Q: A tryptophan on one of the target's loops stands out at this site. The target is a bacterial glutathione-dependent formaldehyde-activating enzyme, and the binder is a 79-residue minibinder.

Target: MASTTGGCLCGAARYRLTEAPTSYGACHCGMCRRWSGGIELGVQVMPGGITWEADETVETYASSVWAERGFCRTCGSNLFWRLTAEGPMQGMMSLSAGSLDDMSGLLFDTEVYIDAKPDSHAFAGERKRMTEADVMAMVNAGGAP

Starting binder: GERLRELMREALERMKRKAEESGDPEVEFSYEAYRLEMTMAAMFLPEEEAEELIEEFEKSFDKKMKRILRRRRRRRRRR

The predicted pose of the binder on its target:
């Protein structure tokens, strides 16, 4: 079972989730590739679903007018993409799954932007794989996946 | 729905064309970032708010592209 706690590599940034995550997905888009240095694996956390127990080193990069990426400024660990646009979903985030203290039991259920993945690798196993067109088709289809 | 997805597609196509025509790698990276952010944010907003978000997105991208290209032109004028 996945942990409800996590943080950065050096331990300076620490958080607790209100409920244990059950699944994660991979994003193959070029932005996530460049940000993570590999393949970004994320868990969705709804607004109010996270409490920071230590956040002095958490720094943000405003990636757009409505979203930011968070990281530990001491060790460089990627922590999240977070929606900053005002509204009911403000603060929803994709939390970097590798920041969880324990990922045991998480279901790897989705890959998005599969059409941007290099041909040189692939994750084993069966799961939902979405192209950019598939992601676009889900816009306004009922909210959360 | 369908109207929102069409508006998004059209805005993204305009932004993509501008990025390609610029030939500037920083502009092209900015387009990629904006594309991802637009689609992810739109999945979580009511349709009317998402439509307004698309307009803000494109305007913000245009401003960033102009800033990048202006910096490139100033570099070319040195000496």
């Amino acid at each position: 079972m996945a942990s409800t706690t996590g943080g950065c590599l050096c331990g300076a940034a620490r958080y607790r989730l209100t409920e244990a995550p059950t699944s994660y997905g991979a994003c193959h888009c070029g932005m996530c590739r460049r940000w993570s240095g590999g393949i970004e694996l994320g868990v969705q956390v709804m607004p109010g679903g996270i409490t920071w127990e230590a956040d002095e080193t958490v720094e943000t990069y405003a990636s757009s007018v409505w979203a930011e990426r968070g990281f530990c400024r001491t060790c460089g660990s990627n922590l999240f993409w977070r929606l900053t646009a005002e509204g009911p979903m403000q603060g929803m985030m994709s939390l970097s799954a590798g920041s969880l203290d324990d990922m045991s039991g998480l279901l790897f259920d989705t890959e998005v932007y599969i059409d941007a993945k290099p041909d040189s690798h692939a994750f084993a196993g069966e799961r939902k794989r979405m192209t950019e067109a598939d992601v676009m088709a889900m816009v306004n289809a009922g909210g959360a996946p | 729905g369908e109207r929102l997805r069409e508006l998004m597609r059209e805005a993204l196509e305009r932004m993509k064309r501008k990025a390609e025509e610029s030939g500037d790698p920083e502009v092209e990276f900015s387009y990629e970032a904006y594309r991802l952010e637009m689609t992810m944010a739109a999945m979580f907003l009511p349709e009317e708010e998402a439509e307004e978000l698309i307009e803000e997105f494109e305007k913000s991208f245009d401003k960033k592209m102009k800033r990048i290209l202006r910096r490139r032109r100033r570099r070319r004028r040195r000496r």

What surrounds that tryptophan?

A: It is the target's W66, and the site also includes S63, S64, W81 and a largely hydrophobic stretch from V135 to V139. All structures and binding effects here are computed, not measured, and may be mistaken.

Q: Each round mutates the parent sequence, meaning the best binder so far. E37M: keep or toss, binding-wise?

A: Toss; predicted binding worsens. The binder's E37, on helix 2, hydrogen-bonds to target S63, W81 and W66. Methionine lacks the carboxylate, which may be why the variant has no reliable placement.

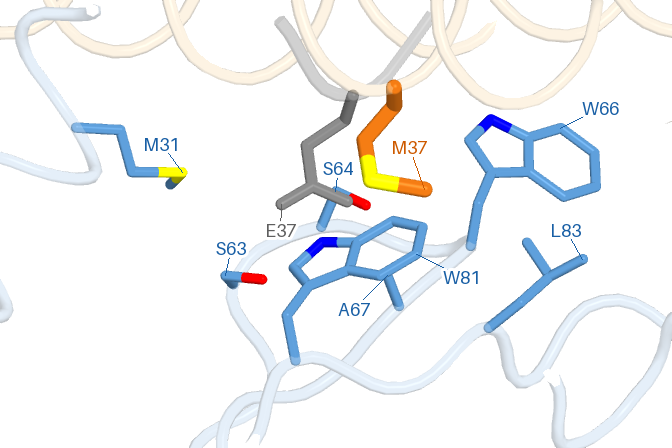
E37M near target S63, S64, W66 and W81, with the old side chain gray, the new one orange and target residues blue. In every panel, a dashed line is a polar contact in that particular model; some don't hold up in repeat predictions, and the text doesn't count them.

Q: Is the R35A variant going to bind the target worse?

A: No, about equally in the prediction, so the parent stays. Helix 2 gives up a salt bridge to target E132, and binder T39 loses touch with target M136. Neither seems essential.

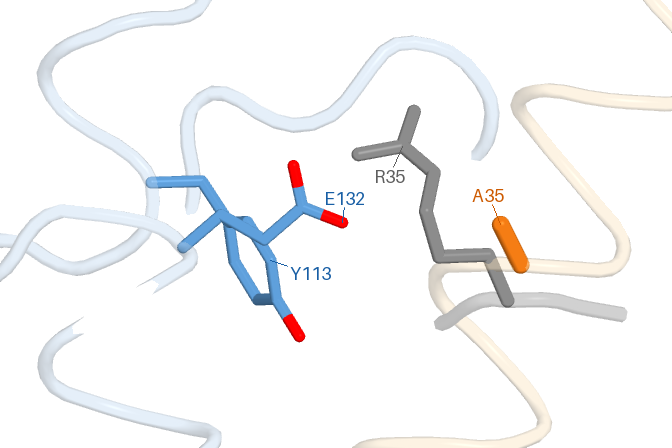
R35A with target Y113 and E132.

Q: Would A41G be a gain or a loss for binding?

A: A predicted gain, and it joins the parent sequence. Alanine packs against target W66, while glycine only grazes W66, W81 and L83. Removing the methyl group may let helix 2 settle closer to these bulky residues.

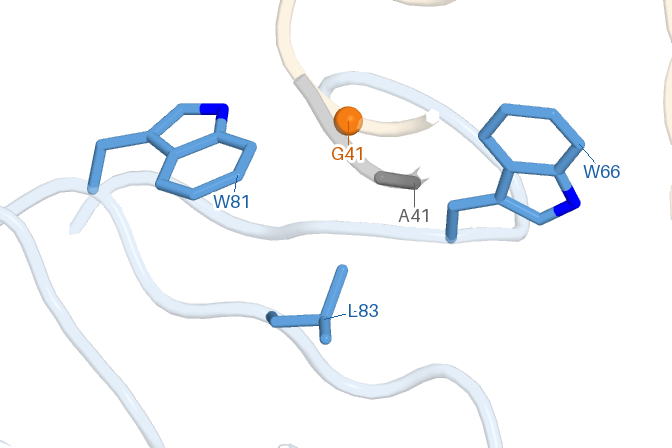
A41G beside target W66, W81 and L83.

Q: E37Q+T39V+F44M+L45F: keep or toss?

A: Toss; binding is expected to weaken, and the pose becomes uncertain. In this parent, E37 forms a salt bridge with target R69 and T39 hydrogen-bonds to target Y113. Glutamine lacks the charge and valine the hydroxyl, but the other two mutations could share the blame.

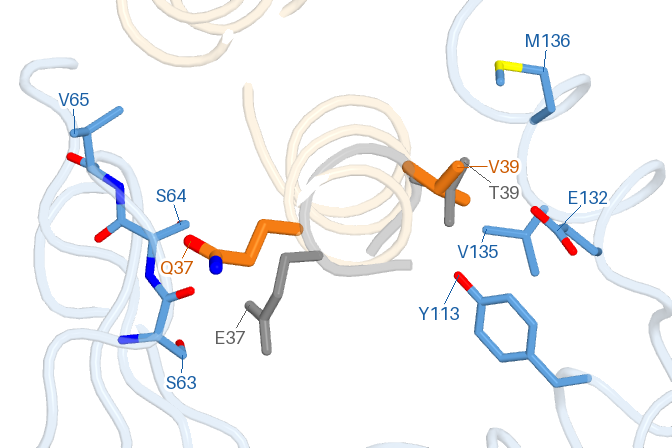
E37Q+T39V laid onto the earlier design's pose, near target S63, S64 and Y113.

Q: Does S60D bind worse?

A: No, it is modelled as about equal and is not carried forward. Either side chain on helix 3 rests against target V65. Binder E37 regains a backbone hydrogen bond with target W66, to no clear benefit.

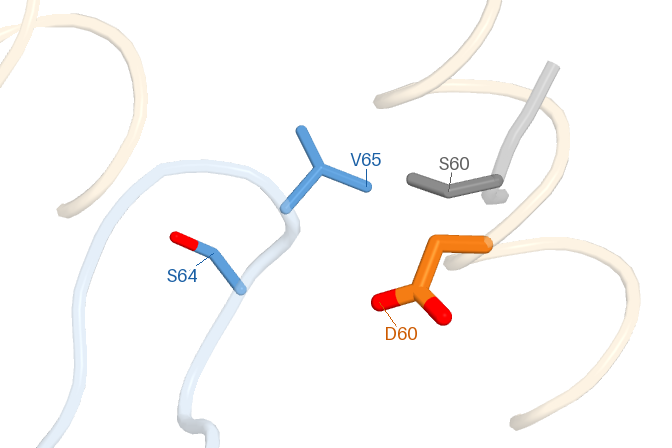
S60D beside target S64 and V65.

Q: Is M43L+F44Y a gain or a loss?

A: Neither one, as predicted, so the parent stands. On helix 2, leucine keeps target M138 and V139 but loses V135. Tyrosine keeps target M89 and M92 and trades A144 for W81. Similar side chains seem to do similar work.

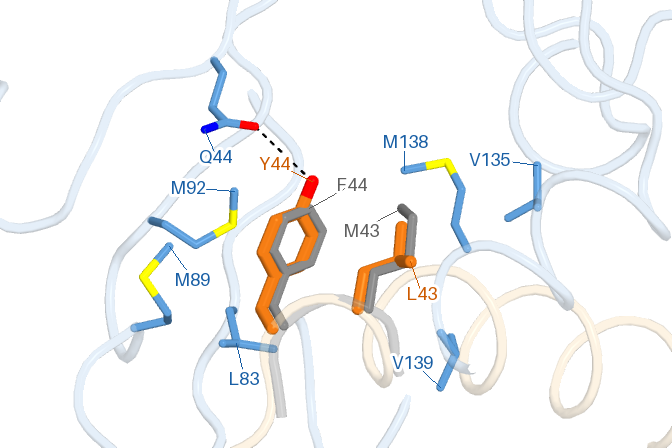
M43L+F44Y among target M89, M92, M138 and V139.

Q: Keep or toss E37S+T39A+L53F?

A: Toss; computed binding is far worse, with no dependable pose. Serine is uncharged and probably too short to replace E37, and alanine cannot hydrogen-bond to target Y113. The mutation on helix 3 also alters a contact with target W66.

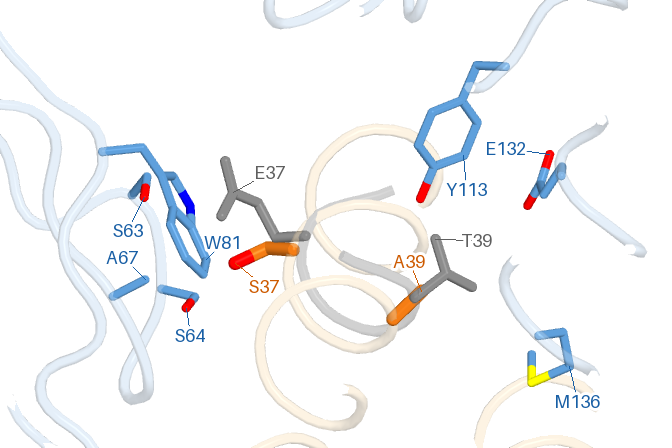
E37S+T39A laid onto the earlier design's pose, near target S63, W81 and Y113.

Q: Will F44I+L45M+I54F bind worse?

A: Yes, the prediction is worse. The binder's F44 lies against target M89, M92 and A144, while its L45 and I54 touch target W66. All the replacements are hydrophobic, so shape may be the problem, though the variant's placement is too uncertain to tell.

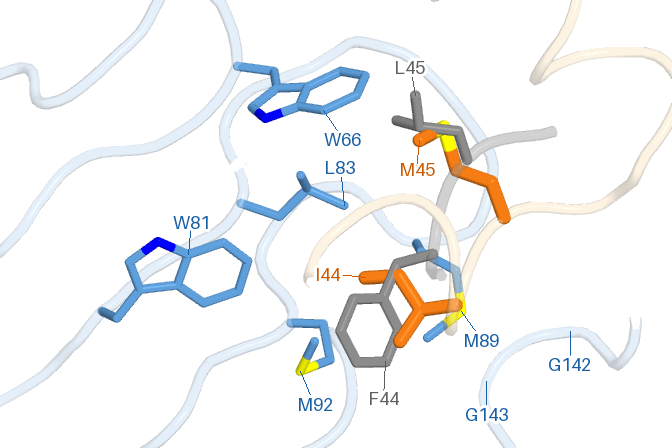
F44I+L45M near target W66, M89 and M92.

Q: G1W+T39W, gain or loss?

A: A predicted loss, without a trustworthy pose. The binder's first residue only brushes target V139 and N140. Tryptophan at 39 replaces the hydroxyl that bonds to target Y113 and may be too large, but neither mutation is tried alone.

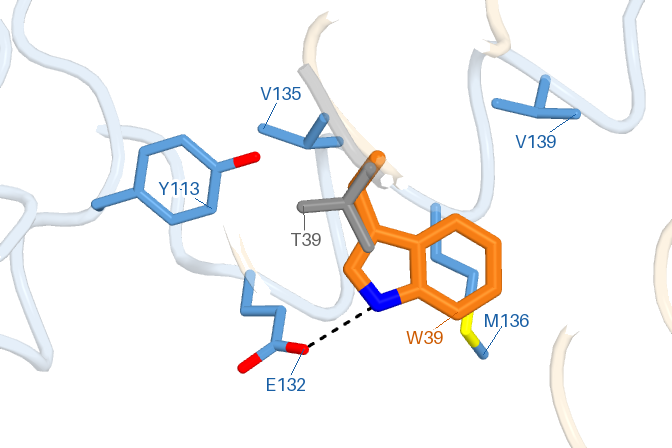
T39W among target Y113, E132, V135 and M136.

Q: Is A42F one to keep or toss?

A: Toss; modelled binding declines. The small A42 on helix 2 sits against target V139. The variant finds no convincing position, which suggests there is no room for a ring.

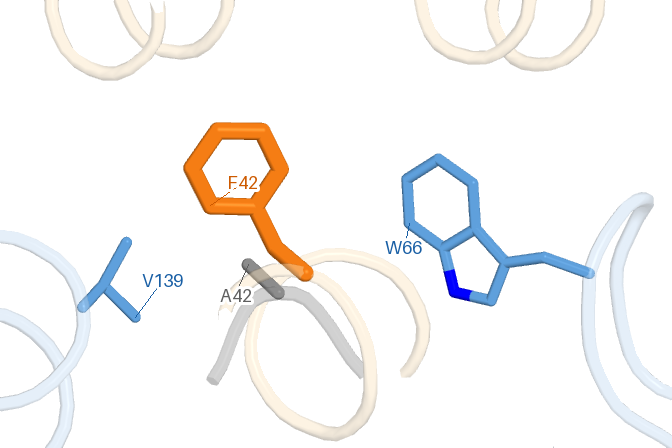
A42F with target W66 and V139.

Q: Is E2T+F29V+F57V going to bind worse?

A: Yes, far worse by prediction, and its placement is unclear. Binder E2 has no lasting contact, but F29 leans on target R34 and F57 covers target S64, V65 and W66. Shrinking both rings plausibly removes too much packing.

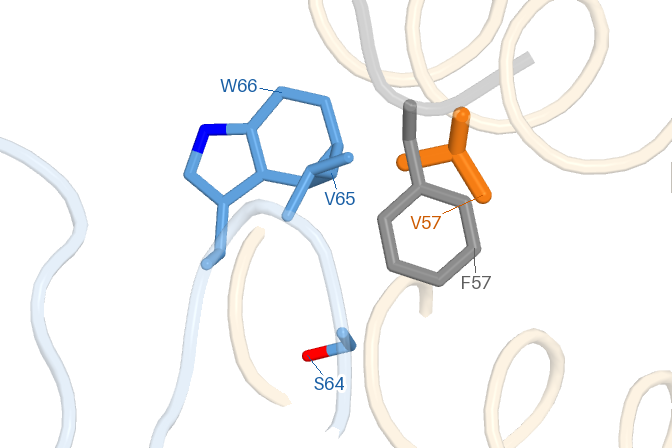
F57V beside target S64, V65 and W66.

Q: Would L36Y+E37D+T39I be a gain or a loss?

A: A computed gain, and all three enter the parent sequence. Tyrosine keeps leucine's contacts with target C29, M31 and Y113. Aspartate loses the salt bridge to target R69 but keeps the hydrogen bonds to S63 and W81, adding others to the side chain and backbone of S64. Isoleucine exchanges the bond to target Y113 for packing on E132, V135 and M136. A shorter acid may suit this polar pocket, though the credit cannot be divided.

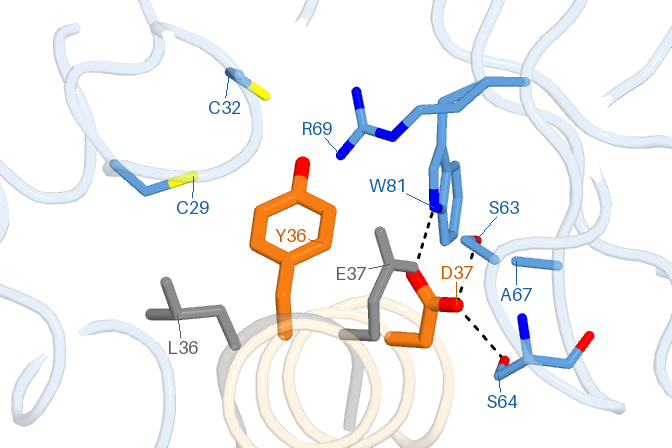
L36Y+E37D near target C29, S63, S64 and W81.

Q: E32I+F44V+L53M+F57Y: keep or toss?

A: Toss; predicted binding falls sharply. Binder residues 53 and 57 both touch target W66, and residue 32 loses only a faint contact with target M31. However, V44 no longer reaches target M89 or A144, and binder D37 loses its bonds to target S63 and the S64 backbone. Those losses may explain the drop.

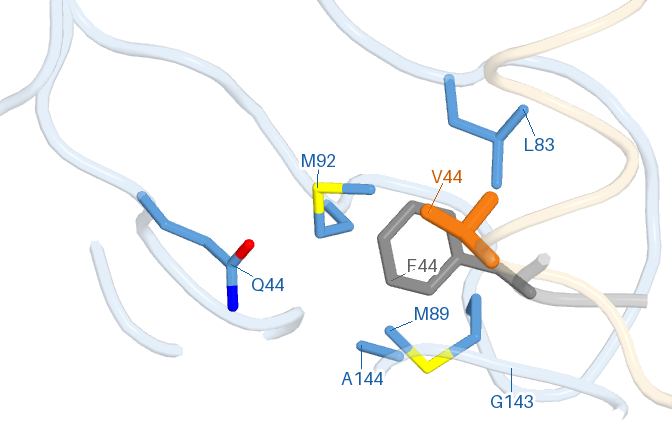
F44V near target L83, M89, M92 and A144.

Q: Does M43L+E47A bind worse?

A: No, it is expected to bind better, and both are kept. Leucine holds on to target V139 and contacts V135 and M138 in place of the target's tail. Residue 47, on helix 3, has no steady partner before or after. Since M43L also appears in a neutral round, the contacts leave the cause open.

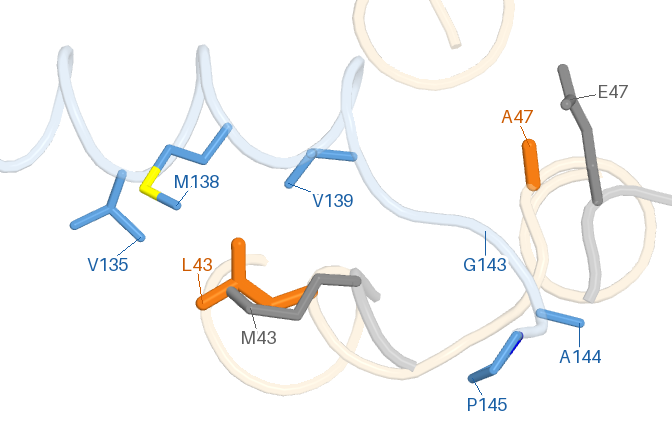
M43L+E47A with target V135, M138, V139 and G143 to P145.

Q: Gain or loss for L45I?

A: A modelled gain, giving a new parent. This loop residue stays on target W66 and swaps A85 for L83, while binder P46 now meets target P88. Isoleucine's branching may seat the loop more snugly.

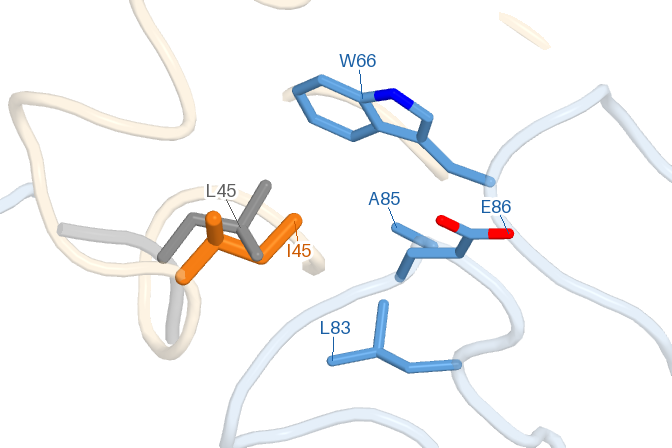
L45I among target W66, L83 and A85.

Q: Keep or toss F29A+A33R+D37R+L43R?

A: Toss; binding is predicted to be much weaker, with no credible pose. Arginine at 37 puts a long, positive side chain where an acid bonds to target S63, S64 and W81. Another faces the target's hydrophobic V135, M138 and V139. Either could be costly, as could the changes at 29 and 33.

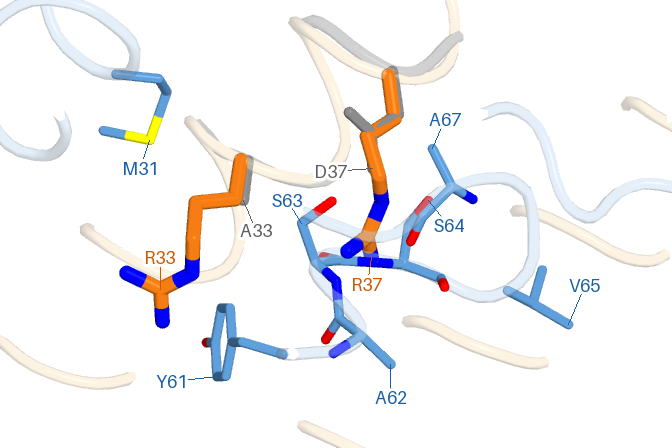
A33R+D37R laid onto the earlier design's pose, near target M31, S63 and S64.

Q: Will R5K+A33W+D37Q+A42L bind worse?

A: Yes, far worse as computed, and the pose is unresolved. R5, on helix 1, hydrogen-bonds to the backbone of target V139, which lysine may not reproduce. The acid at 37 is gone again, and the larger residues at 33 and 42 could crowd target M31 and V139.

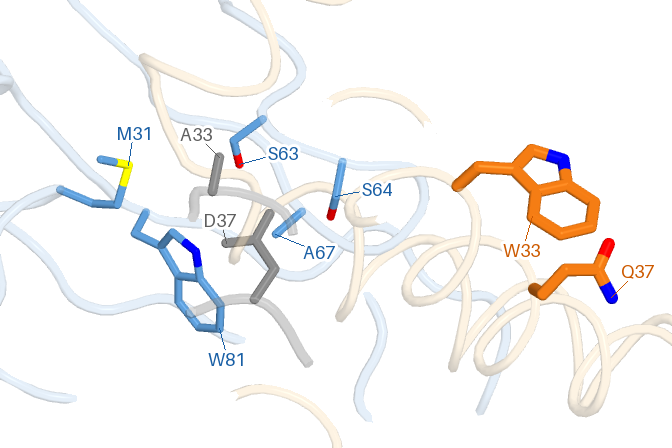
A33W+D37Q laid onto the earlier design's pose, near target M31, S63 and W81.

Q: Is E26R+F29I+R35K+L53Q a gain or a loss?

A: A predicted gain, and all four are kept. Binder residue 26 still has no steady contact, I29 retains target R34, and K35 packs against target E132 while preserving the salt bridge. Q53 adds a hydrogen bond to its packing on target W66. That bond may help, but no variant isolates it.

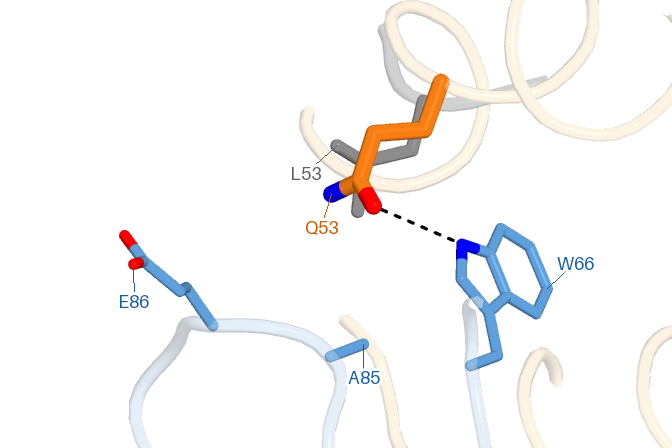
L53Q beside target W66, A85 and E86.

Q: Which design comes out best overall?

A: The one carrying E26R+F29I+R35K+L36Y+E37D+T39I+A41G+M43L+L45I+E47A+L53Q. It is predicted to bind far better than the start, with a confidently modelled interface.

Final binder: GERLRELMREALERMKRKAEESGDPRVEISYEAYKYDMIMGALFIPAEEAEEQIEEFEKSFDKKMKRILRRRRRRRRRR

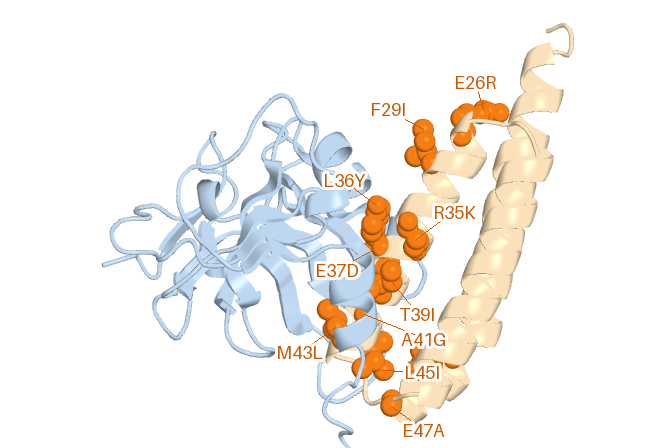
The final complex, with the target pale blue, the binder pale orange and side chains that differ from the start as orange spheres.

Q: What does this target want from a binder?

A: The predictions favor an acid at binder position 37, with aspartate bonding to target S63, S64 and W81 in the best design. Around target W66, they favor glycine at 41 and isoleucine at 45, alongside the binder's M38, I54, F57 and hydrogen-bonding Q53.

The target's V135 to V139 stretch takes mostly hydrophobic partners: the binder's L4, M8, I39, L43 and a small A42, with R5 bonding to the backbone. An aromatic ring at binder position 44 suits target M89 and M92, and Y36 covers target C29, M31 and Y113. The salt bridge from position 35 looks optional.

The predictions argue against removing the acid at 37 or adding bulk at 42. Less certainly, since these mutations come only in groups, they disfavor enlarging 33, placing tryptophan at 39, and losing the rings at 44 and 57.